User: The target is an ANTAR domain-containing protein from Actinophytocola, with this sequence: MIDHSELVMSVSQRADVDADTARAAISAVTGTFARHMLNEARERLATALPDTARYAATTLGEIESPDGEQVIEEVAEQLDTTPERARRLSQAVLGALDEAEPGLVDLPTGLRQALEPA

The starting binder is a nanobody: QVQLQESGGGLVQAGGSLRLSCAASGNTFSIKTMGWYRQAPGKERELVASIFDEGYTNYADSVKGRFTISRDNAKNTVYLQMNSLKPEDTAVYYCAASTKYLPEPGPFRPEKYDYWGQGTQVTVSS

Here is the predicted structure of the unmutated complex.
Amino acid sequence: MIDHSELVMSVSQRADVDADTARAAISAVTGTFARHMLNEARERLATALPDTARYAATTLGEIESPDGEQVIEEVAEQLDTTPERARRLSQAVLGALDEAEPGLVDLPTGLRQALEPA
Amino acid sequence: QVQLQESGGGLVQAGGSLRLSCAASGNTFSIKTMGWYRQAPGKERELVASIFDEGYTNYADSVKGRFTISRDNAKNTVYLQMNSLKPEDTAVYYCAASTKYLPEPGPFRPEKYDYWGQGTQVTVSS
């Protein structure tokens, strides 16, 4: 299980945002990305971040190869921000999660590539 | 299509307590933020408290320590427990819901809330 307060501080530092914005980013990113993960990966995520368990019992195979830019736009919509800012926030959340529990977020290749710097 | 129904308002003496409820029905899976706004006569509508679907809460400074927002996910219902009520808490209280995560405090953003209840009157007498 990941310490949520430490996660919020890590995201806040990585993205240079206040704690409220970091909390919103974590919620949007983990919720959106969970919908694009295979069930096994999603269950591991829910064990580490129990709040994501609200996405359990998802449809297997709903999106096999998601458009990474479309997923970033979903995050931007949920956060009421630009795709560029949503990408930066997504990178910060994933970086914080990878630091806390390496290998936890097992994303499809297309989505992972969309989060890399140009 | 989400409908919000408030209940629990009324008349109470200063120092008393009330608990407001807001039940959401319809296609509620897209709701990310629910909260309470209030509007006193002649004043702008203001945030009281909000809660994310994962449980993170925000409060206006004027109610911190006195009011508690909570959520029952199984019932799609949000509650506002109001303790130590003051005459200045007298207002119409509105439940609101958004498909976005709205970090608070920030500028008053009524257009960011997709759904609104009809409002319930809270009157605190001295």
């Amino acid at each position: 299980m990941i310490d949520h307060s430490e996660l919020v501080m890590s995201v806040s530092q990585r993205a240079d945002v206040d704690a409220d914005t970091a909390r919103a980013a974590i919620s949007a990113v983990t919720g959106t990305f969970a919908r694009h993960m295979l069930n096994e990966a999603r269950e591991r995520l829910a064990t580490a971040l129990p709040d994501t368990a609200r996405y359990a019992a998802t449809t297997l195979g709903e999106i096999e190869s998601p458009d990474g830019e479309q997923v970033i736009e979903e995050v931007a919509e949920q956060l009421d921000t630009t795709p560029e800012r949503a990408r930066r926030l997504s990178q910060a959340v994933l970086g914080a999660l990878d630091e806390a529990e390496p290998g936890l977020v097992d994303l499809p290749t297309g989505l992972r590539q969309a989060l890399e710097p140009a | 299509q989400v409908q919000l129904q408030e209940s629990g308002g009324g008349l109470v003496q200063a120092g008393g307590s009330l608990r407001l409820s807001c039940a959401a029905s319809g296609n509620t899976f897209s709701i990310k933020t629910m909260g309470w706004y209030r509007q006193a006569p002649g004043k702008e509508r203001e945030l009281v408290a909000s809660i994310f679907d994962e449980g993170y809460t925000n409060y206006a400074d004027s109610v911190k320590g006195r009011f508690t927002i909570s959520r029952d996910n199984a019932k799609n219902t949000v509650y506002l427990q109001m303790n130590s009520l003051k005459p200045e808490d007298t207002a119409v209280y509105y439940c609101a819901a958004s498909t976005k995560y709205l970090p608070e405090p920030g500028p008053f953003r009524p257009e960011k809330y997709d759904y609104w209840g009809q409002g319930t009157q809270v009157t605190v007498s001295s």

Where does it sit?

Model: On a mostly helical surface. Structures and binding effects here are all predicted, not measured. Numbering runs sequentially along each chain, without an antibody scheme.

From the binder's CDR2, Phe52 rests on target Ala24, Glu54 hydrogen-bonds to Ser27, and Tyr56 hydrogen-bonds to Asp20 while lying against Arg23. From CDR3, Tyr101 covers target Ala24, Ser27 and Ala28, Pro103 meets Asp20, and Lys100 and Lys112 form salt bridges with Glu77 and Asp80, respectively.

User: True or false: changing the binder's tyrosine 56 to aspartate and lysine 112 to histidine leaves binding about equal.

Model: False; predicted binding is far worse, with no reliable pose. Aspartate may repel target Asp20, and mostly neutral histidine probably weakens the pairing with Asp80.

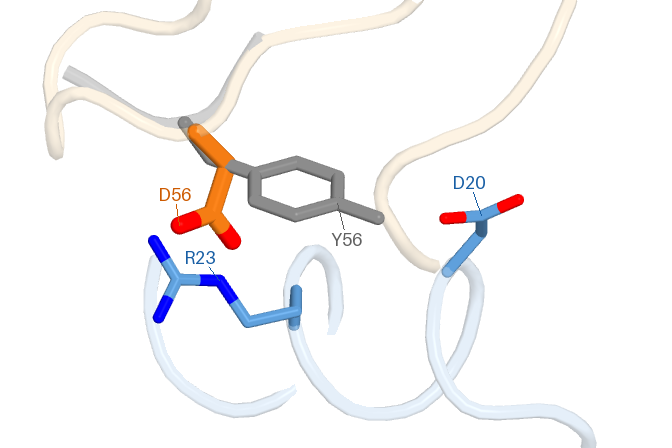
Tyrosine 56 to aspartate, overlaid on the earlier pose, with the old side chain gray, the new one orange, and target Asp20 and Arg23 blue. Dashes in these pictures mark polar contacts in a single prediction; the text counts only contacts that most of the models share.

User: Would I regret ordering threonine 33 to serine, glutamate 54 to aspartate and glutamate 104 to glycine?

Model: Probably; computed binding is worse. Of the original residues, only Glu54 has a clear contact, with target Ser27. The mutant's placement is uncertain, so the cause stays unclear.

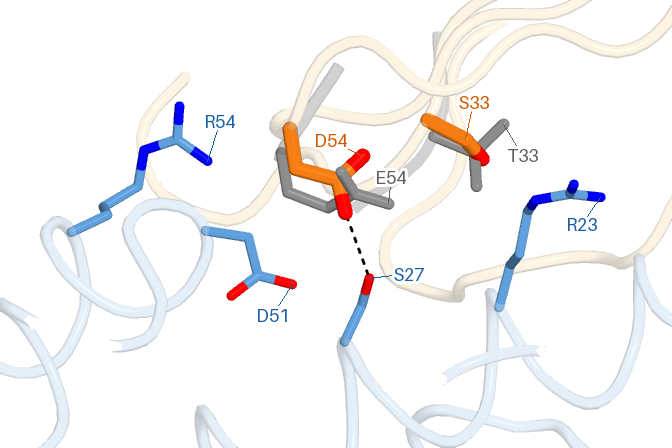
Glutamate 54 to aspartate and threonine 33 to serine, with target Arg23 and Ser27.

User: Do tyrosine 56 to alanine and proline 103 to glutamine make a weaker binder?

Model: Yes, it is predicted to be weaker, and has no dependable pose. Alanine removes the ring against target Arg23 and the hydroxyl reaching Asp20. Losing proline may also loosen the loop beside Asp20.

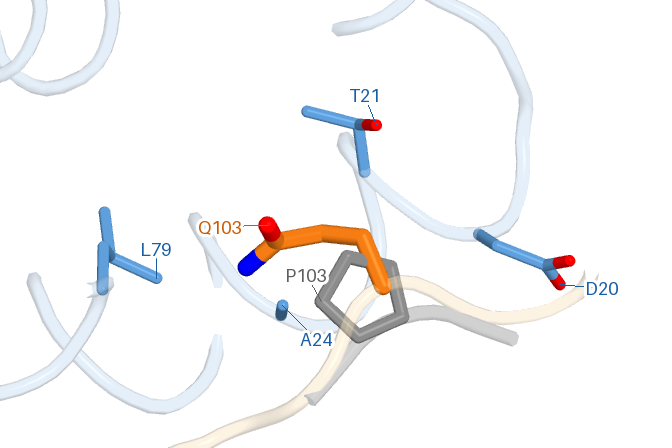
Proline 103 to glutamine, with target Asp20, Thr21 and Ala24.

User: Are tyrosine 101 to arginine and lysine 112 to serine likely to hurt?

Model: Yes, the expected loss is large, and no convincing pose emerges. Arginine probably suits the target's Ala24 and Ala28 less well than a flat ring does, and serine cannot form the Asp80 salt bridge.

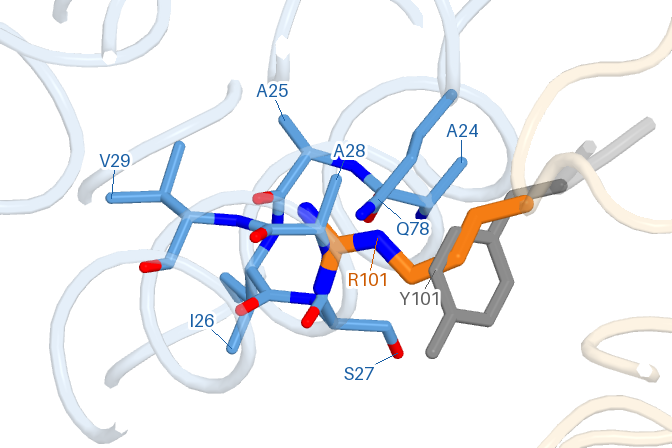
Tyrosine 101 to arginine, overlaid on the earlier pose, with target Ala24, Ser27 and Ala28.

User: True or false: with threonine 99 to lysine and glutamate 104 to glycine, binding stays about the same.

Model: False; predicted binding improves, and this mutant becomes the working design. Before and after, position 99 only grazes target Gln78, and 104 grazes Asp20, so contacts explain little. Adding a positive charge and removing a negative one may suit this acidic site.

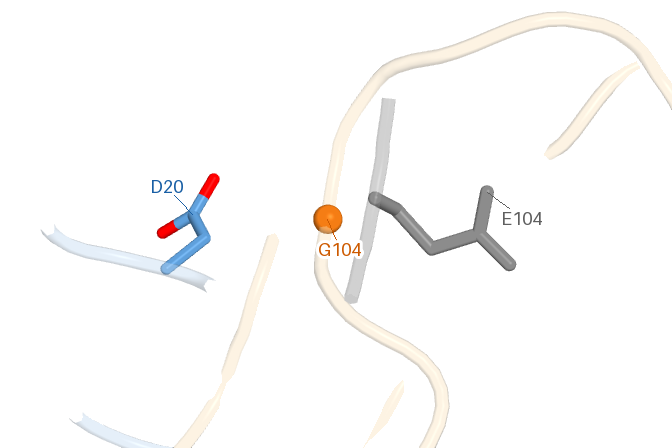
Glutamate 104 to glycine, with target Asp20.

User: Is phenylalanine 52 to tryptophan a change I'd regret?

Model: No, modelled binding improves, and the change is kept. The larger ring reaches target Arg23 as well as Ala24. That broader coverage apparently outweighs packing lost elsewhere, by binder Lys100 against Gln78 and binder Pro103 against Asp20.

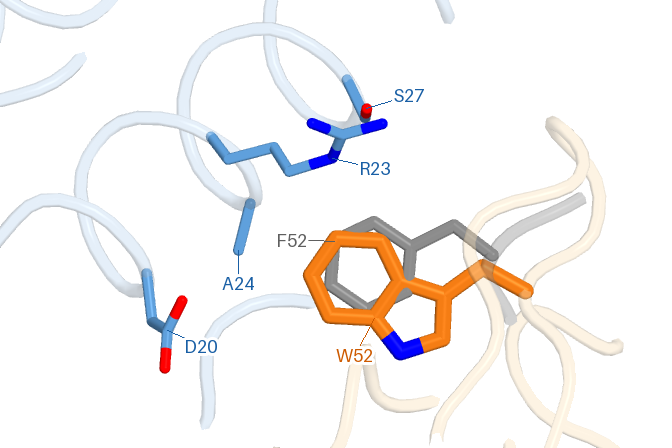
Phenylalanine 52 to tryptophan, with target Arg23 and Ala24.

User: Do threonine 33 to serine and glutamate 54 to aspartate weaken this working design?

Model: No, predicted binding is about the same, and neither is kept. Position 33 still lacks a steady contact. Asp54 hydrogen-bonds to target Ser27, where glutamate now only brushes Ser27, Thr52 and Tyr55, but an extra hydrogen bond need not bring a net gain.

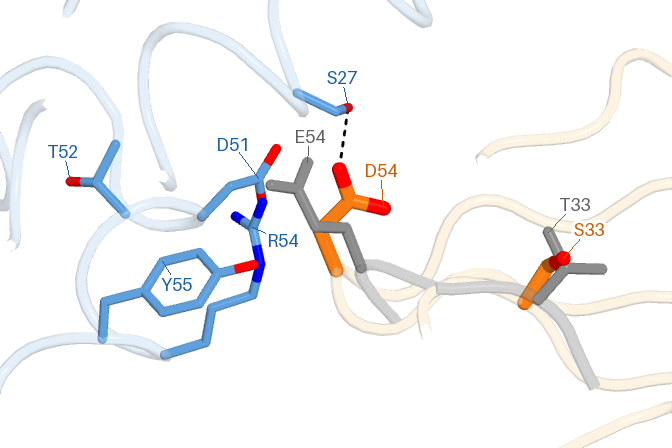
Glutamate 54 to aspartate and threonine 33 to serine, with target Ser27, Thr52 and Tyr55.

User: Would tyrosine 56 to phenylalanine and lysine 99 to threonine harm the interaction?

Model: Yes, the predicted harm is large. The contacts don't explain it: ring 56 still lies against target Arg23, and position 99 still skims Glu77 and Gln78. The missing hydroxyl, the missing charge or both could matter.

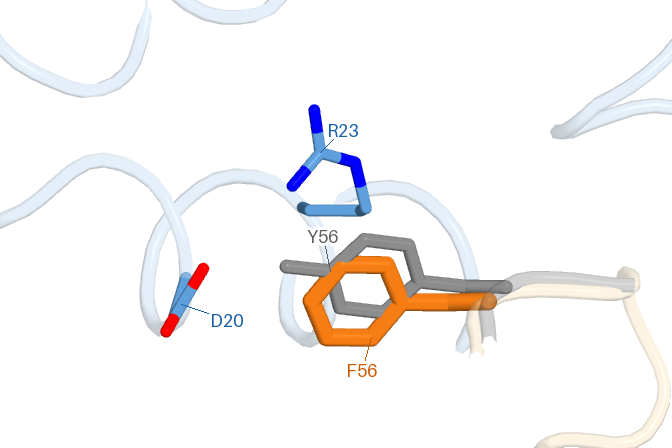
Tyrosine 56 to phenylalanine, with target Asp20 and Arg23.

User: True or false: a mutant with glutamate 54 to aspartate, tyrosine 101 to isoleucine and lysine 112 to phenylalanine matches the working design.

Model: False; computed binding is far worse, and the pose is unresolved. Asp54 is tolerated in another mutant, so suspicion falls on losing the ring over the target's alanines or the salt bridge to Asp80.

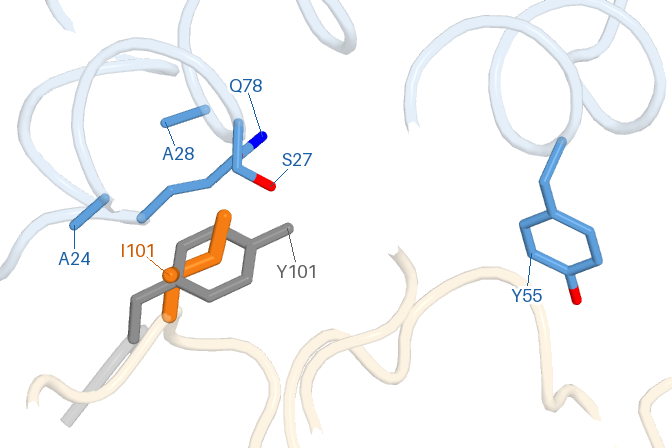
Tyrosine 101 to isoleucine, with target Ala24, Ser27 and Ala28.

User: Would I regret lysine 99 to glutamate with tyrosine 101 to glutamine?

Model: Probably; predicted binding falls sharply, with no trustworthy pose. Glutamate would put negative charge near target Glu77, while glutamine lacks the aromatic face that covers Ala24, Ser27 and Ala28.

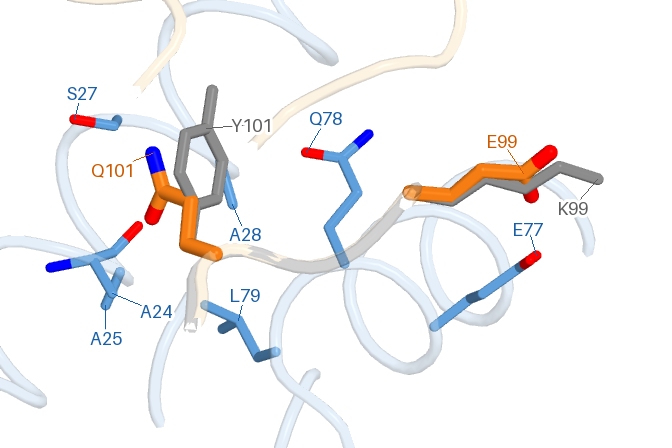
Tyrosine 101 to glutamine and lysine 99 to glutamate, overlaid on the earlier pose, with target Ala24, Glu77 and Gln78.

User: Is the binder weaker with aspartate 53 to glutamate, tyrosine 56 to asparagine and lysine 99 to asparagine?

Model: Yes, far weaker in the prediction, which cannot place it reliably. The changes could disturb binder Asp53's fit against target Tyr55, and they remove both the ring on Arg23 and a positive charge near Glu77. Their effects cannot be separated.

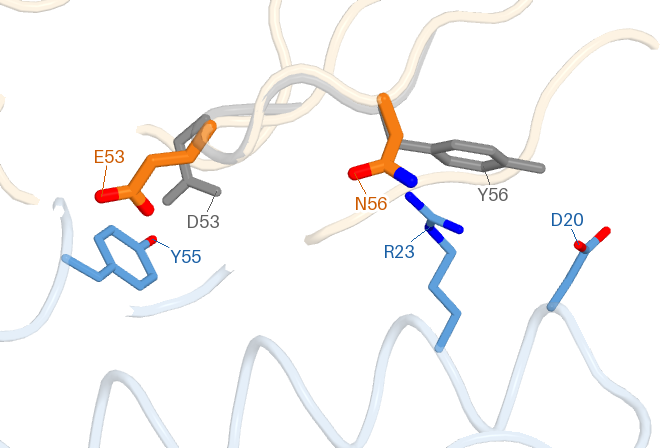
Tyrosine 56 to asparagine and aspartate 53 to glutamate, overlaid on the earlier pose, with target Asp20, Arg23 and Tyr55.

User: Are lysine 32 to serine, tyrosine 56 to aspartate and lysine 112 to asparagine likely to hurt?

Model: Yes, expected binding is much worse, with no settled pose. The original residues meet target Gln78, Arg23 and Asp80, respectively. Shorter side chains probably forfeit those contacts, and the binder grows more negative against an acidic target.

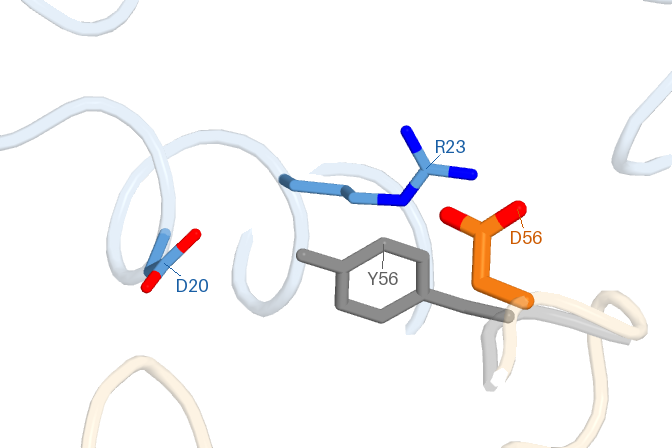
Tyrosine 56 to aspartate, overlaid on the earlier pose, with target Asp20 and Arg23.

User: True or false: tyrosine 101 to glutamate alone makes little difference.

Model: False; predicted binding is far worse, without a credible pose. Tyrosine covers target Ala24, Ser27 and Ala28 while its backbone hydrogen-bonds to that of Gln78. This single change isolates position 101, where burying a charge against alanines is probably costly.

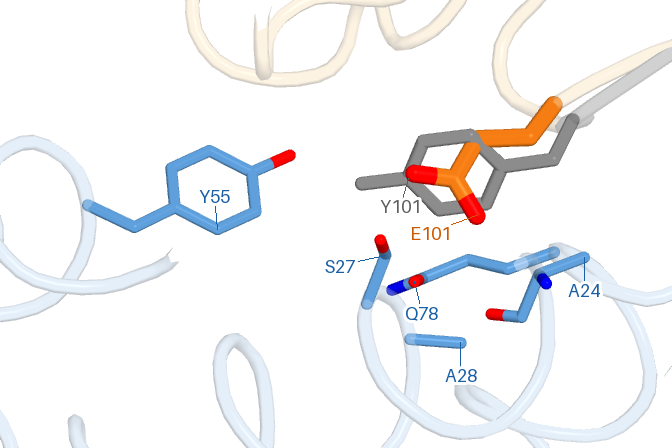
Tyrosine 101 to glutamate, overlaid on the earlier pose, with target Ala24, Ala28 and Gln78.

User: Would I regret ordering tryptophan 52 to methionine?

Model: Probably; modelled binding worsens. Tryptophan spans target Arg23 and Ala24, whereas flexible methionine holds no stable contact. Binder Lys100 gains a hydrogen bond to Glu77's backbone and binder Pro103 returns to Asp20, apparently without making up the loss.

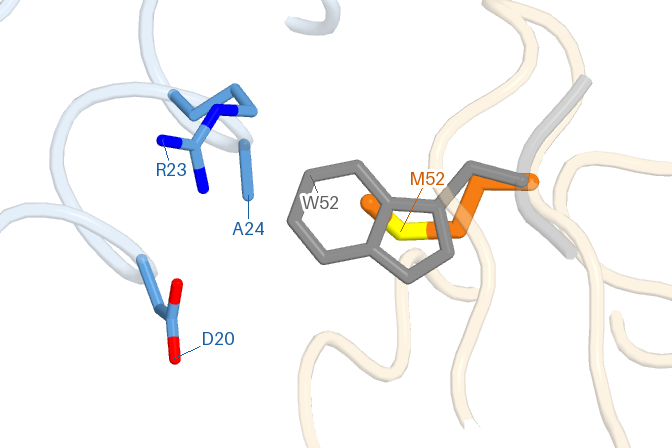
Tryptophan 52 to methionine, with target Arg23 and Ala24.

User: Does glutamate 54 to tyrosine weaken binding?

Model: Yes, predicted binding is weaker, although tyrosine presses against target Ser27, Thr52 and Tyr55, which glutamate hardly reaches. A negative charge near target Arg23 may be worth more than the added packing.

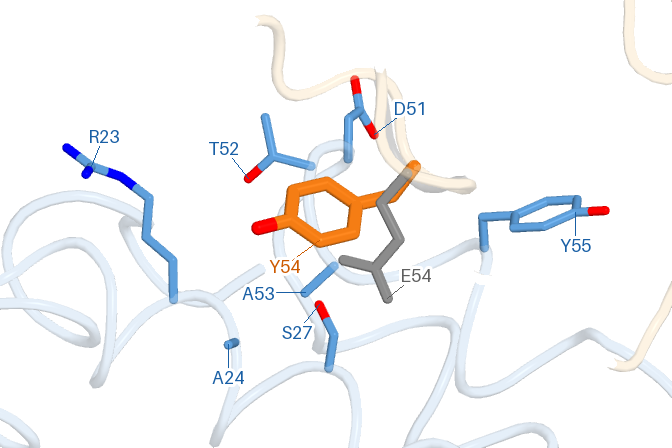
Glutamate 54 to tyrosine, with target Ser27, Thr52 and Tyr55.

User: Would threonine 28 to isoleucine, glutamate 54 to aspartate and glycine 106 to aspartate hurt?

Model: No, they are predicted to help, and all three join the working design. Asp54 replaces glutamate's glancing contacts with a salt bridge to target Arg23 and packing against Thr52, while binder Pro103 regains Asp20. Position 28 has no steady contact either way, and Asp106, unlike glycine, sits near the like-charged target Asp80. The salt bridge may contribute, but Asp54 brings no gain when paired with Ser33, so no single change earns the credit.

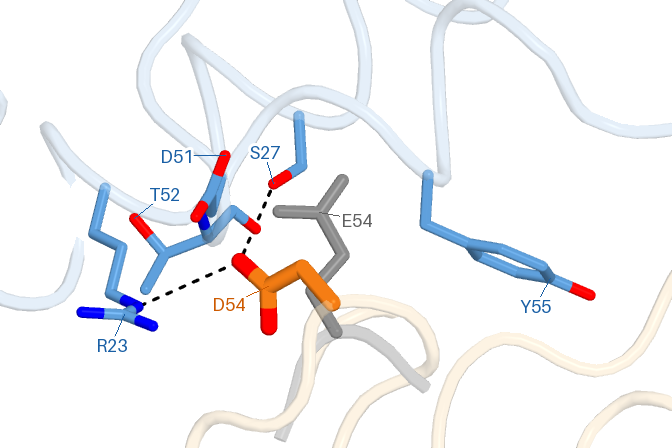
Glutamate 54 to aspartate, with target Arg23 and Thr52.

User: True or false: aspartate 54 to tyrosine leaves binding about equal.

Model: False; computed binding is worse. Tyrosine lies against target Ser27 and Asp51 but gives up the Arg23 salt bridge, a plausible cause. Binder Phe29 gains contact with target Thr58, while binder Tyr56 and Asn73 lose their packing against Asp20 and Tyr55, respectively.

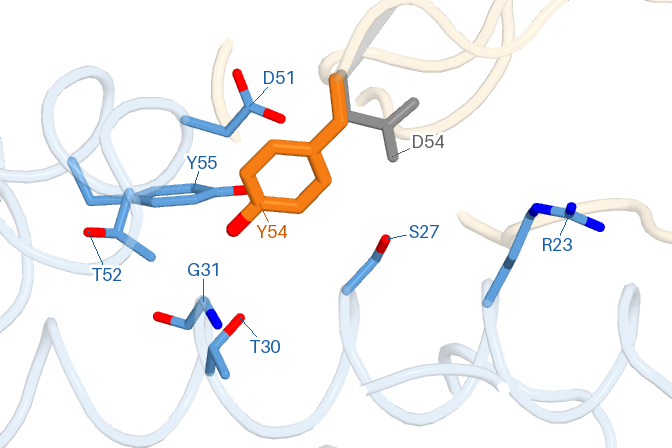
Aspartate 54 to tyrosine, with target Arg23, Ser27 and Asp51.

User: Which design is best overall?

Model: The predictions favor this one: QVQLQESGGGLVQAGGSLRLSCAASGNIFSIKTMGWYRQAPGKERELVASIWDDGYTNYADSVKGRFTISRDNAKNTVYLQMNSLKPEDTAVYYCAASKKYLPGPDPFRPEKYDYWGQGTQVTVSS

It carries threonine 28 to isoleucine, phenylalanine 52 to tryptophan, glutamate 54 to aspartate, threonine 99 to lysine, glutamate 104 to glycine and glycine 106 to aspartate. Its predicted binding is far better than the starting design's, with moderate confidence in the interface.

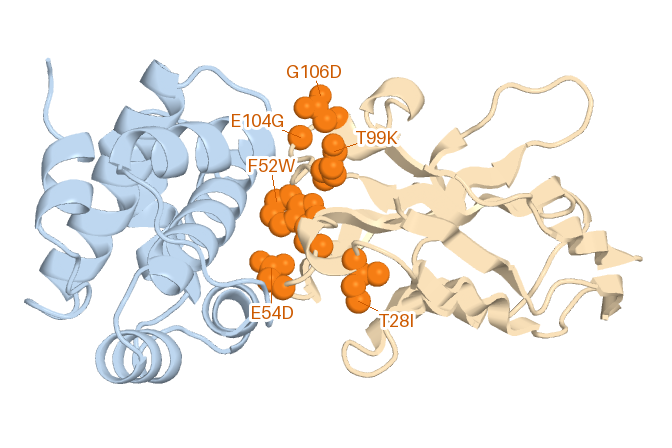
The final complex, target pale blue and binder pale orange, with side chains that differ from the start as orange spheres.

User: What does this target want from a binder?

Model: The predictions favor aromatic side chains along the target helix from Asp20 to Ala28: Trp52 over Arg23 and Ala24, Tyr101 over Ala24, Ser27 and Ala28, and Tyr56 against Asp20 and Arg23. Single changes support the first two, while Tyr56 is only changed alongside other residues.

Around those rings, they favor a small acid at binder position 54 facing target Arg23, and lysines at 99 and 112 toward Glu77 and Asp80. Binder Gly104 also appears to fit, with its backbone hydrogen-bonded to Asp20. These preferences rest mostly on combined changes.

They disfavor glutamate at 101, methionine at 52 and tyrosine at 54. Every mutant that gives up Tyr56, Tyr101 or Lys112 is predicted to bind worse, so those are best preserved.